User: Here is the target, a thioredoxin from Bacteroidota: MKTIPASTLEQAMHYNKYRQLIEELRADGKTTGSNHSEAMLNYTDLNRTRMNRLDKTTRLTPETLEALEQLETPMTMLVLTEAWCGDAAQVIPVLNKIAEATPNLSLRLILRDEYPDIMDAFLTNGGRSIPKIIFLKGANRAVTGSWGPRPVAVQQIVMDYKTKLKTLEDEAAKKALQQTTMTETQKWYARDKTKSIQSEVIQALFQHQEALAQ

And here is the starting design, a 73-residue minibinder: KMDLSGLTPEEKKYVLNDMFGAMPNRKIAEMNLEHLEKQGLPEFVAVAREAFEKAPEDELSEAFEKALDKFFS

Computed backbone of the complex, before any changes:
């Protein structure tokens, strides 16, 4: 996919609208997508708390701020997300802070399950993994790159988990591995304090900028 | 049993709020406190339970965050 349709960006949400949508759905006993089970609602409530905390506590690094000063061409971060996705809740508030730091960068959010064609053009290891950032340049919405779903170190933790899970037959052992992996990823995010999200997203934002700048 | 070794107090608050901080009603709040107690945090659970007794049901998530601040100060 070389460009994103104009109608997609016209329908896409700003961060405040995305947060408002989540609040409205939860007041109605729902989350995004079609699965409104108690488990998915619980993940969404955890994510509401997580995003509120990150909105208050995220601080852009000097490296991020310096890089954003070099951004001279208008760009958009179009993000595939769902409210129940924990990694999306870790990443998106940081992207909002990044976009707020320069007039040359916009954040737009779309729901994965409402845009299957776009999601399928930006798979991770064959999966519909979210969050997924699609970087767009200029008025024609030209795709310059993508990033996601996680910082490299966290992605390795998840991949190691999936490999170990395939070797287990006992349901109690599978649940124990899942809980250990969840704790490990949350400890990693807590210790990293958004620094890897910032550095990797900034690197991806500029990765094709000079190759396409003519 | 949850292993929080090596985390600073701020990191412990972040992880615990991130994993257990959704408290939409008193039933879920009590289930989360029972789970935390089984994970090896009975002293924190006592602080959180006391805070829940004083909070309206729609403020339980905020009460949990305050209990984290108090316990891991």
């Amino acid at each position: 996919m070389k460009t994103i349709p104009a109608s997609t960006l016209e329908q896409a949400m700003h961060y405040n609208k995305y947060r408002q949508l989540i609040e409205e759905l939860r007041a109605d006993g729902k989350t995004t997508g079609s699965n409104h089970s108690e488990a998915m609602l619980n993940y969404t409530d955890l994510n509401r708390t997580r995003m509120n905390r990150l909105d208050k506590t995220t601080r852009l690094t000097p490296e991020t701020l310096e890089a954003l000063e070099q951004l001279e061409t208008p760009m958009t971060m179009l993000v595939l997300t769902e409210a129940w996705c924990g990694d999306a809740a870790q990443v998106i508030p940081v992207l909002n802070k990044i976009a707020e730091a320069t007039p040359n960068l916009s954040l737009r959010l779309i729901l994965r399950d409402e845009y299957p064609d776009i999601m399928d053009a930006f798979l991770t290891n064959g999966g519909r993994s979210i969050p997924k950032i699609i970087f767009l340049k200029g008025a024609n919405r030209a795709v310059t790159g993508s990033w996601g779903p996680r910082p490299v170190a966290v992605q390795q933790i998840v991949m190691d988990y999936k490999t170990k899970l395939k070797t287990l037959e006992d349901e109690a052992a599978k649940k124990a591995l899942q809980q250990t992996t969840m704790t490990e990823t949350q400890k990693w995010y807590a210790r990293d304090k958004t620094k890897s999200i910032q550095s990797e997203v900034i690197q991806a934002l500029f990765q094709h900028q000079e190759a396409l700048a003519q | 049993k949850m292993d929080l070794s090596g985390l600073t107090p701020e990191e412990k608050k972040y992880v615990l709020n991130d994993m257990f901080g959704a408290m939409p009603n008193r039933k879920i709040a009590e289930m989360n406190l029972e789970h935390l107690e089984k994970q090896g945090l009975p002293e924190f659970v006592a602080v959180a339970r006391e805070a829940f007794e004083k909070a309206p049901e729609d403020e339980l998530s905020e009460a949990f965050e305050k209990a984290l601040d108090k316990f891991f100060s």

How does it sit on the target?

Reply: The prediction finds no reliable placement for it. All structures and outcomes here are computed, and none comes from an assay. Each mutant is compared with the template, meaning the best design so far.

User: What do M2I and P24K do together?

Reply: The binder's Met2 and Pro24 lie in loops, with no contacts that can be assigned. This mutant comes out behind in the prediction. It also lacks a settled position, so contacts cannot explain the difference.

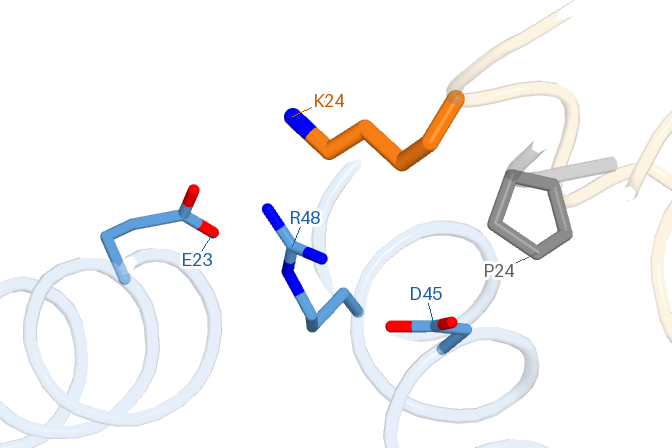
P24K with target Glu23, Asp45 and Arg48, showing the old side chain in gray, the new in orange and target residues in blue. Each close-up shows one of several predicted models, with close polar atoms joined by dashes; the text follows the consensus of the predictions, so the two can differ.

User: And F20Y?

Reply: Phe20, in the binder's first helix, likewise has no dependable partner. The mutant comes out far ahead and becomes the template. The binder now has a defined pose, with Tyr20 hydrogen bonding to target Gln179. Tyrosine adds only a hydroxyl, which probably helps settle the helix against this polar surface.

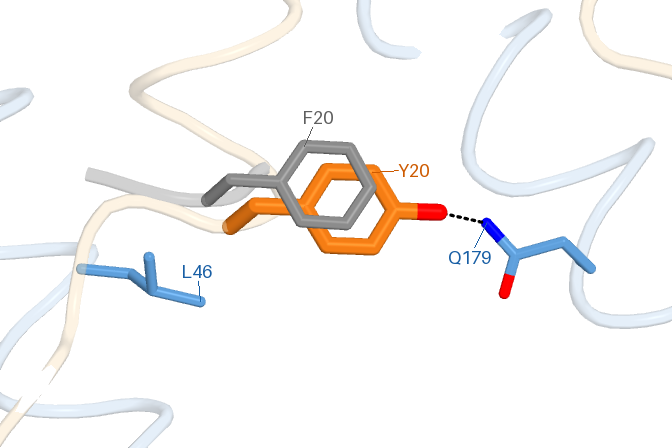
F20Y with target Leu46 and Gln179.

User: How about P24K with N32Q?

Reply: Neither the binder's Pro24 nor its Asn32, in helix 2, touches the target consistently. The pair falls far behind. Gln32 finds no steady partner, Lys24 sits near target Arg26, and binder Ile28 loses contact with target Glu38. Repulsion between positive charges or loss of proline's rigidity may contribute, though neither mutation is tested alone.

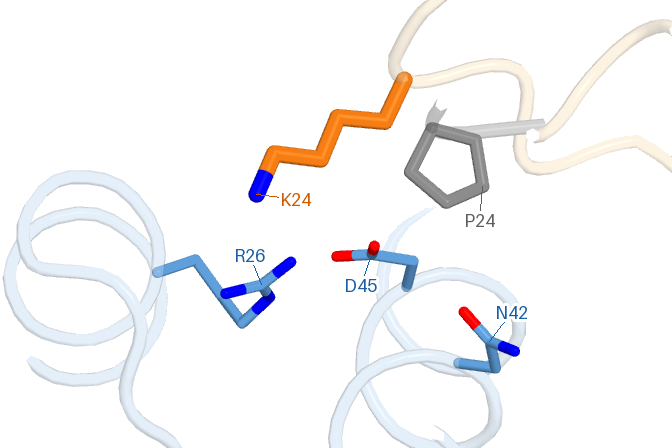
P24K with target Arg26, Asn42 and Asp45.

User: What about L4V?

Reply: Leu4, in the binder's opening loop, only grazes target Lys187. Valine comes out far behind, with no reliable pose. So light a contact hardly explains that; perhaps branching nearer the backbone alters the loop's shape.

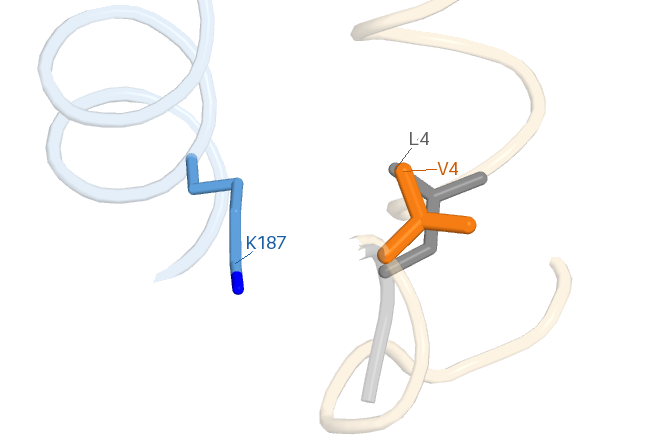
L4V overlaid on the template's pose, with target Lys187.

User: And D3N with I28L?

Reply: The binder's loop residue Asp3 makes a salt bridge and a backbone hydrogen bond to target Lys187, while Ile28 in helix 2 rests against target Glu38. The prediction puts this mutant far behind and cannot place it with confidence. Losing the negative charge could matter, but so could reshaping position 28.

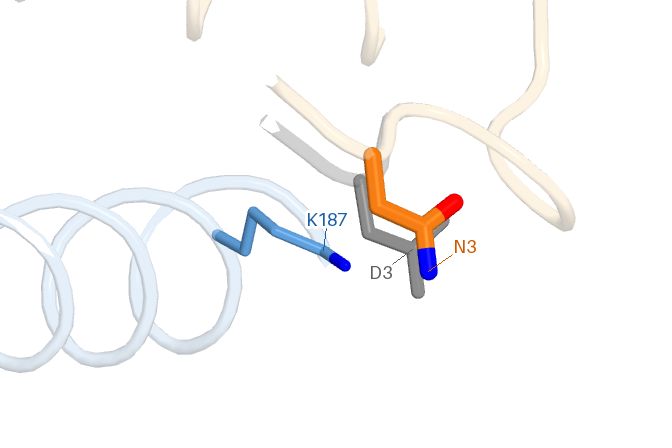
D3N with target Lys187.

User: What happens with D3E and L7K?

Reply: Binder Asp3 pairs with target Lys187, and Leu7, also in a loop, lies against target Lys187 and Arg191. The mutant lands far behind, without a settled pose. Lysine may be repelled by those basic residues, although the longer acid at position 3 could also be responsible.

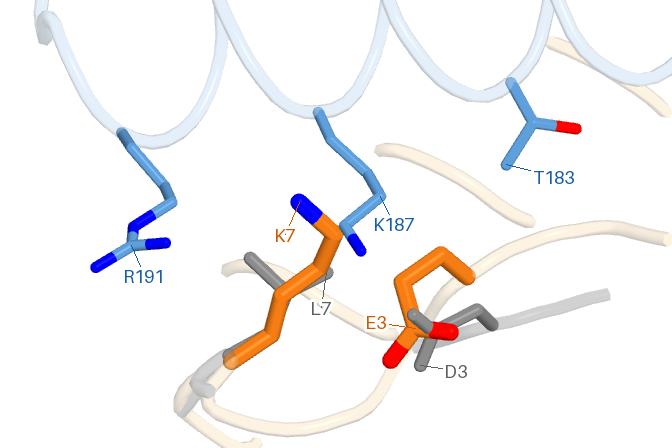
D3E and L7K overlaid on the template's pose, with target Thr183, Lys187 and Arg191.

User: And N17H?

Reply: Asn17, in binder helix 1, brushes target Leu46 and Thr49. Histidine comes out ahead in the prediction and joins the template. His17 packs against target Thr49 and Arg53, and binder Tyr14 gains contact with target Thr57. Three binder contacts disappear: Asp18's salt bridge to target Arg50, Tyr20's hydrogen bond to target Gln179, and Ile28's packing with target Glu38. A flat ring suits arginine's broad face, which plausibly helps outweigh those losses.

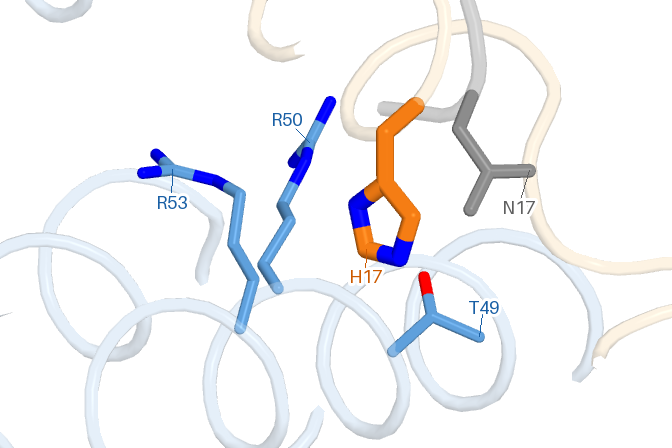
N17H with target Thr49, Arg50 and Arg53.

User: How do D3G and D18S fare?

Reply: Binder Asp3 now makes only its backbone hydrogen bond to target Lys187. Asp18, in helix 1, engages the target through packing and a backbone hydrogen bond with Arg50, a salt bridge with Arg53 and a hydrogen bond with Gln90. This pair comes out behind.

Both backbone bonds survive, but Ser18 trades the other contacts for packing and a hydrogen bond with target Gln186. Binder Gly6 gains a backbone bond to target Arg191, and binder Tyr14 leaves target Thr57 for Gln90 and Ala190. The lost salt bridge is a likely cost, though glycine may also loosen the loop.

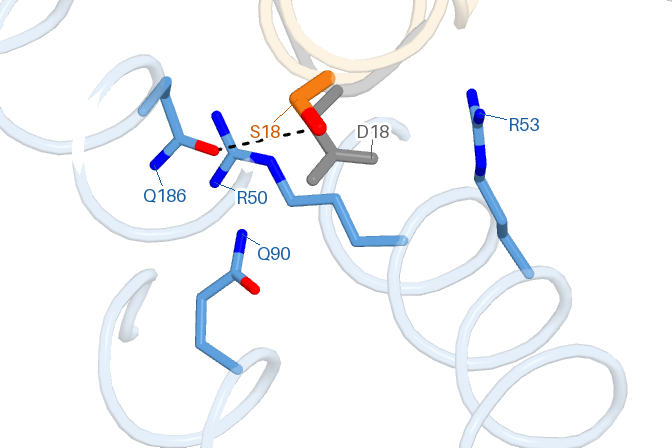
D18S with target Arg50, Arg53, Gln90 and Gln186.

User: What does E11Q do?

Reply: Glu11, in binder helix 1, lies against target Ala190 and Arg191 and forms a salt bridge with Lys193. Glutamine ends up behind. It keeps the packing but loses the bridge, while binder Tyr14 shifts from target Thr57 to Ala190. Since the two side chains are similar in shape, the charge probably matters.

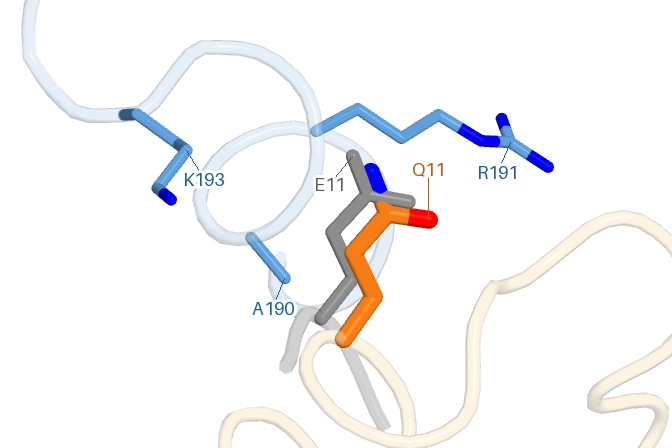
E11Q with target Ala190, Arg191 and Lys193.

User: And E11K?

Reply: This replaces the same glutamate, the partner of target Lys193. The mutant comes out far behind and has no dependable placement. Reversing the charge costs more than removing it, consistent with repulsion from target Arg191 and Lys193.

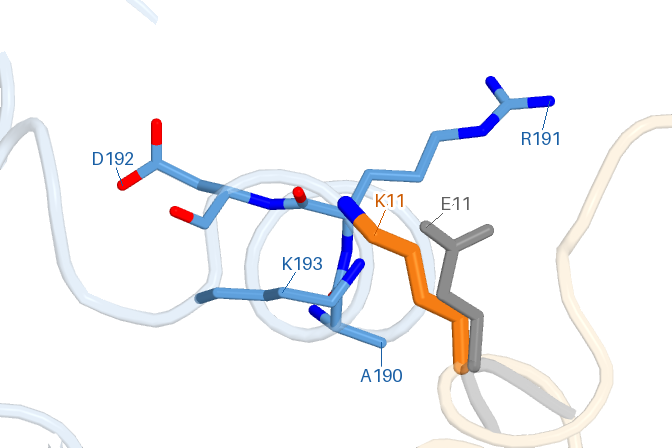
E11K overlaid on the template's pose, with target Ala190, Arg191, Asp192 and Lys193.

User: What about M2R with A22H?

Reply: Both sit in binder loops: Met2 skims target Thr183, and Ala22 nestles against target Asp45 and Leu46. Together the mutations fall far behind, leaving the pose uncertain. Histidine may crowd a spot suited to alanine, or arginine may be unwelcome near a basic surface.

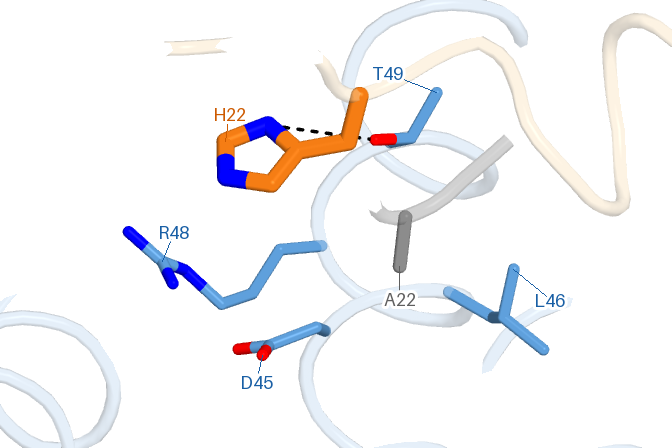
A22H with target Asp45, Leu46, Arg48 and Thr49.

User: How does Y20V do?

Reply: Binder Tyr20 now touches target Leu46 and Gln179 only lightly. The prediction places valine far behind, with no reliable pose. Those faint contacts do not account for the drop. Phenylalanine also left the binder unplaced, so both ring and hydroxyl may matter, and valine is generally less favorable in helices.

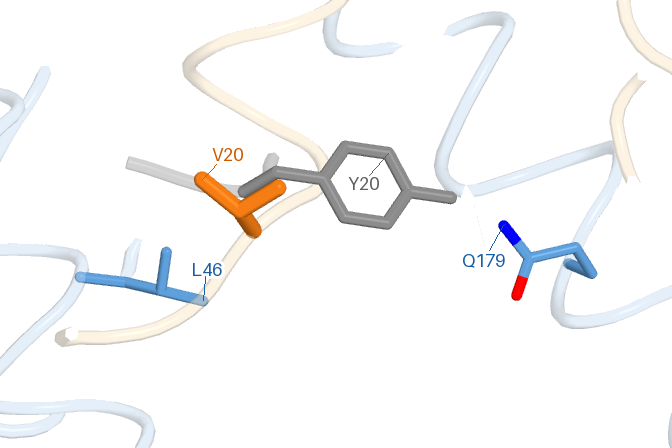
Y20V overlaid on the template's pose, with target Leu46 and Gln179.

User: And V15E?

Reply: Val15, in binder helix 1, sits against target Gln186 and Lys187. Glutamate comes out far behind, and the binder loses its defined position. Despite the nearby lysine, this site probably needs packing along the target side chains' carbon stems, where burying a charge is costly.

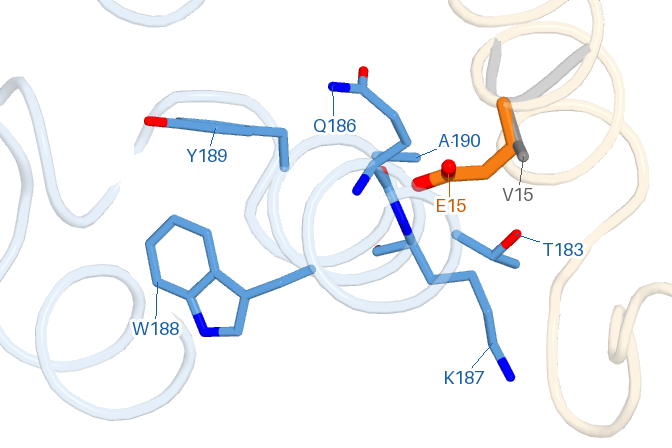
V15E overlaid on the template's pose, with target Thr183, Gln186, Lys187 and Ala190.

User: What about D18E?

Reply: Binder Asp18 links target Arg50, Arg53 and Gln90. The mutant trails far behind the template. Glu18 keeps the hydrogen bonds and Arg50 packing and reaches target Gln186, but its salt bridge moves from Arg53 to Arg50. Binder Tyr14 again leaves target Thr57 for Gln90 and Ala190. Together with the serine mutant, this suggests a preference for a short acid paired with Arg53, though the contacts do not explain so large a drop.

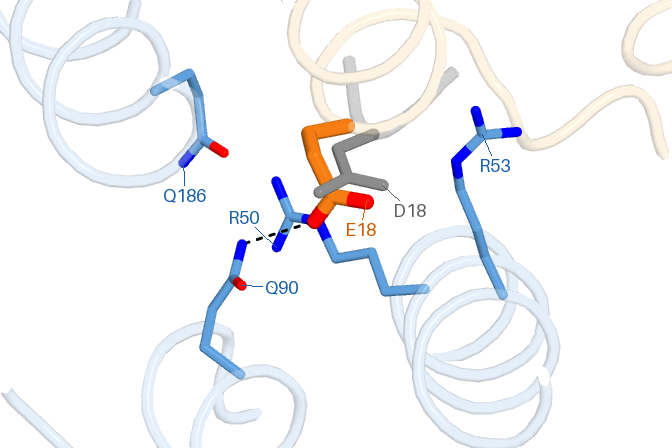
D18E with target Arg50, Arg53, Gln90 and Gln186.

User: And V15Y with H17F?

Reply: Binder Val15 contacts target Gln186 and Lys187, and binder His17 contacts target Thr49 and Arg53. This mutant comes out ahead and becomes the template. Both new rings keep those partners. Binder Glu10 gains a salt bridge to target Lys193, binder Glu11 packs against that lysine, and binder Tyr14 adds target Ala190, while binder Met19 loses target Thr183. Broader aromatic surfaces may fit the long target side chains better, but neither mutation can be credited alone.

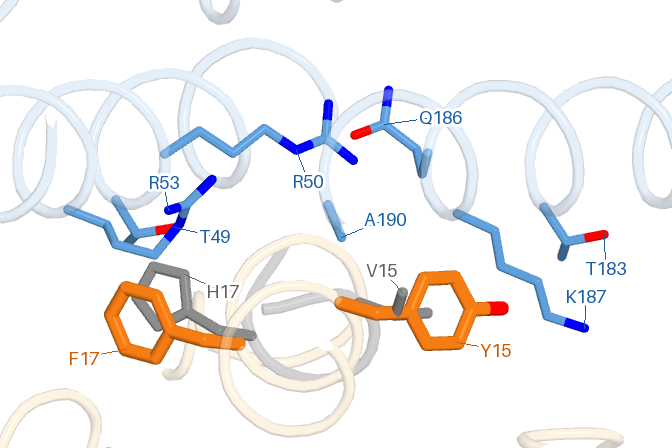
V15Y and H17F with target Thr49, Arg53, Gln186 and Lys187.

User: Which design is best overall?

Reply: That template, which carries V15Y, N17F and F20Y relative to the start. It comes out far ahead of the starting design, with a confidently predicted interface.

Its sequence is: KMDLSGLTPEEKKYYLFDMYGAMPNRKIAEMNLEHLEKQGLPEFVAVAREAFEKAPEDELSEAFEKALDKFFS

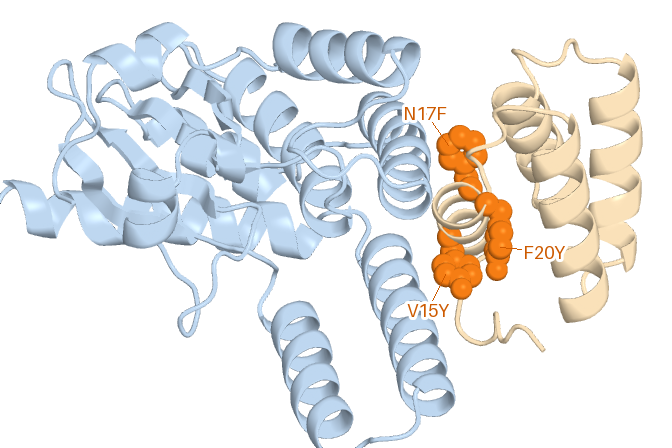
The whole final complex, with the target pale blue, the binder pale orange and side chains that differ from the start as orange spheres.

User: So what does this target want from a binder?

Reply: The predictions favor a helix that presents acids and aromatic rings to a largely basic surface. Among the binder's acids, Glu10 and Glu11 pair with target Lys193, and the short Asp18 fits among target Arg50, Arg53 and Gln90. From helix 4, Glu65 adds a salt bridge to target Lys56.

For packing, they favor binder Tyr14 against target Arg53, Thr57, Ala190 and Lys193, Tyr15 and Met19 against target Gln186, and a ring at position 17 against target Thr49 and Arg53. Tyrosine is preferred at binder position 20 despite its sparse contacts. In the binder's loops, Asp3's backbone holds target Lys187, Leu7 meets target Arg191, and the small Ala22 fits against target Asp45 and Leu46.

On the binder, the predictions disfavor removing or reversing the charge at 11, lengthening the acid at 18, glutamate at 15, and valine at 4 or 20. Positive charges added to the loops also look unfavorable, though each comes with a second mutation.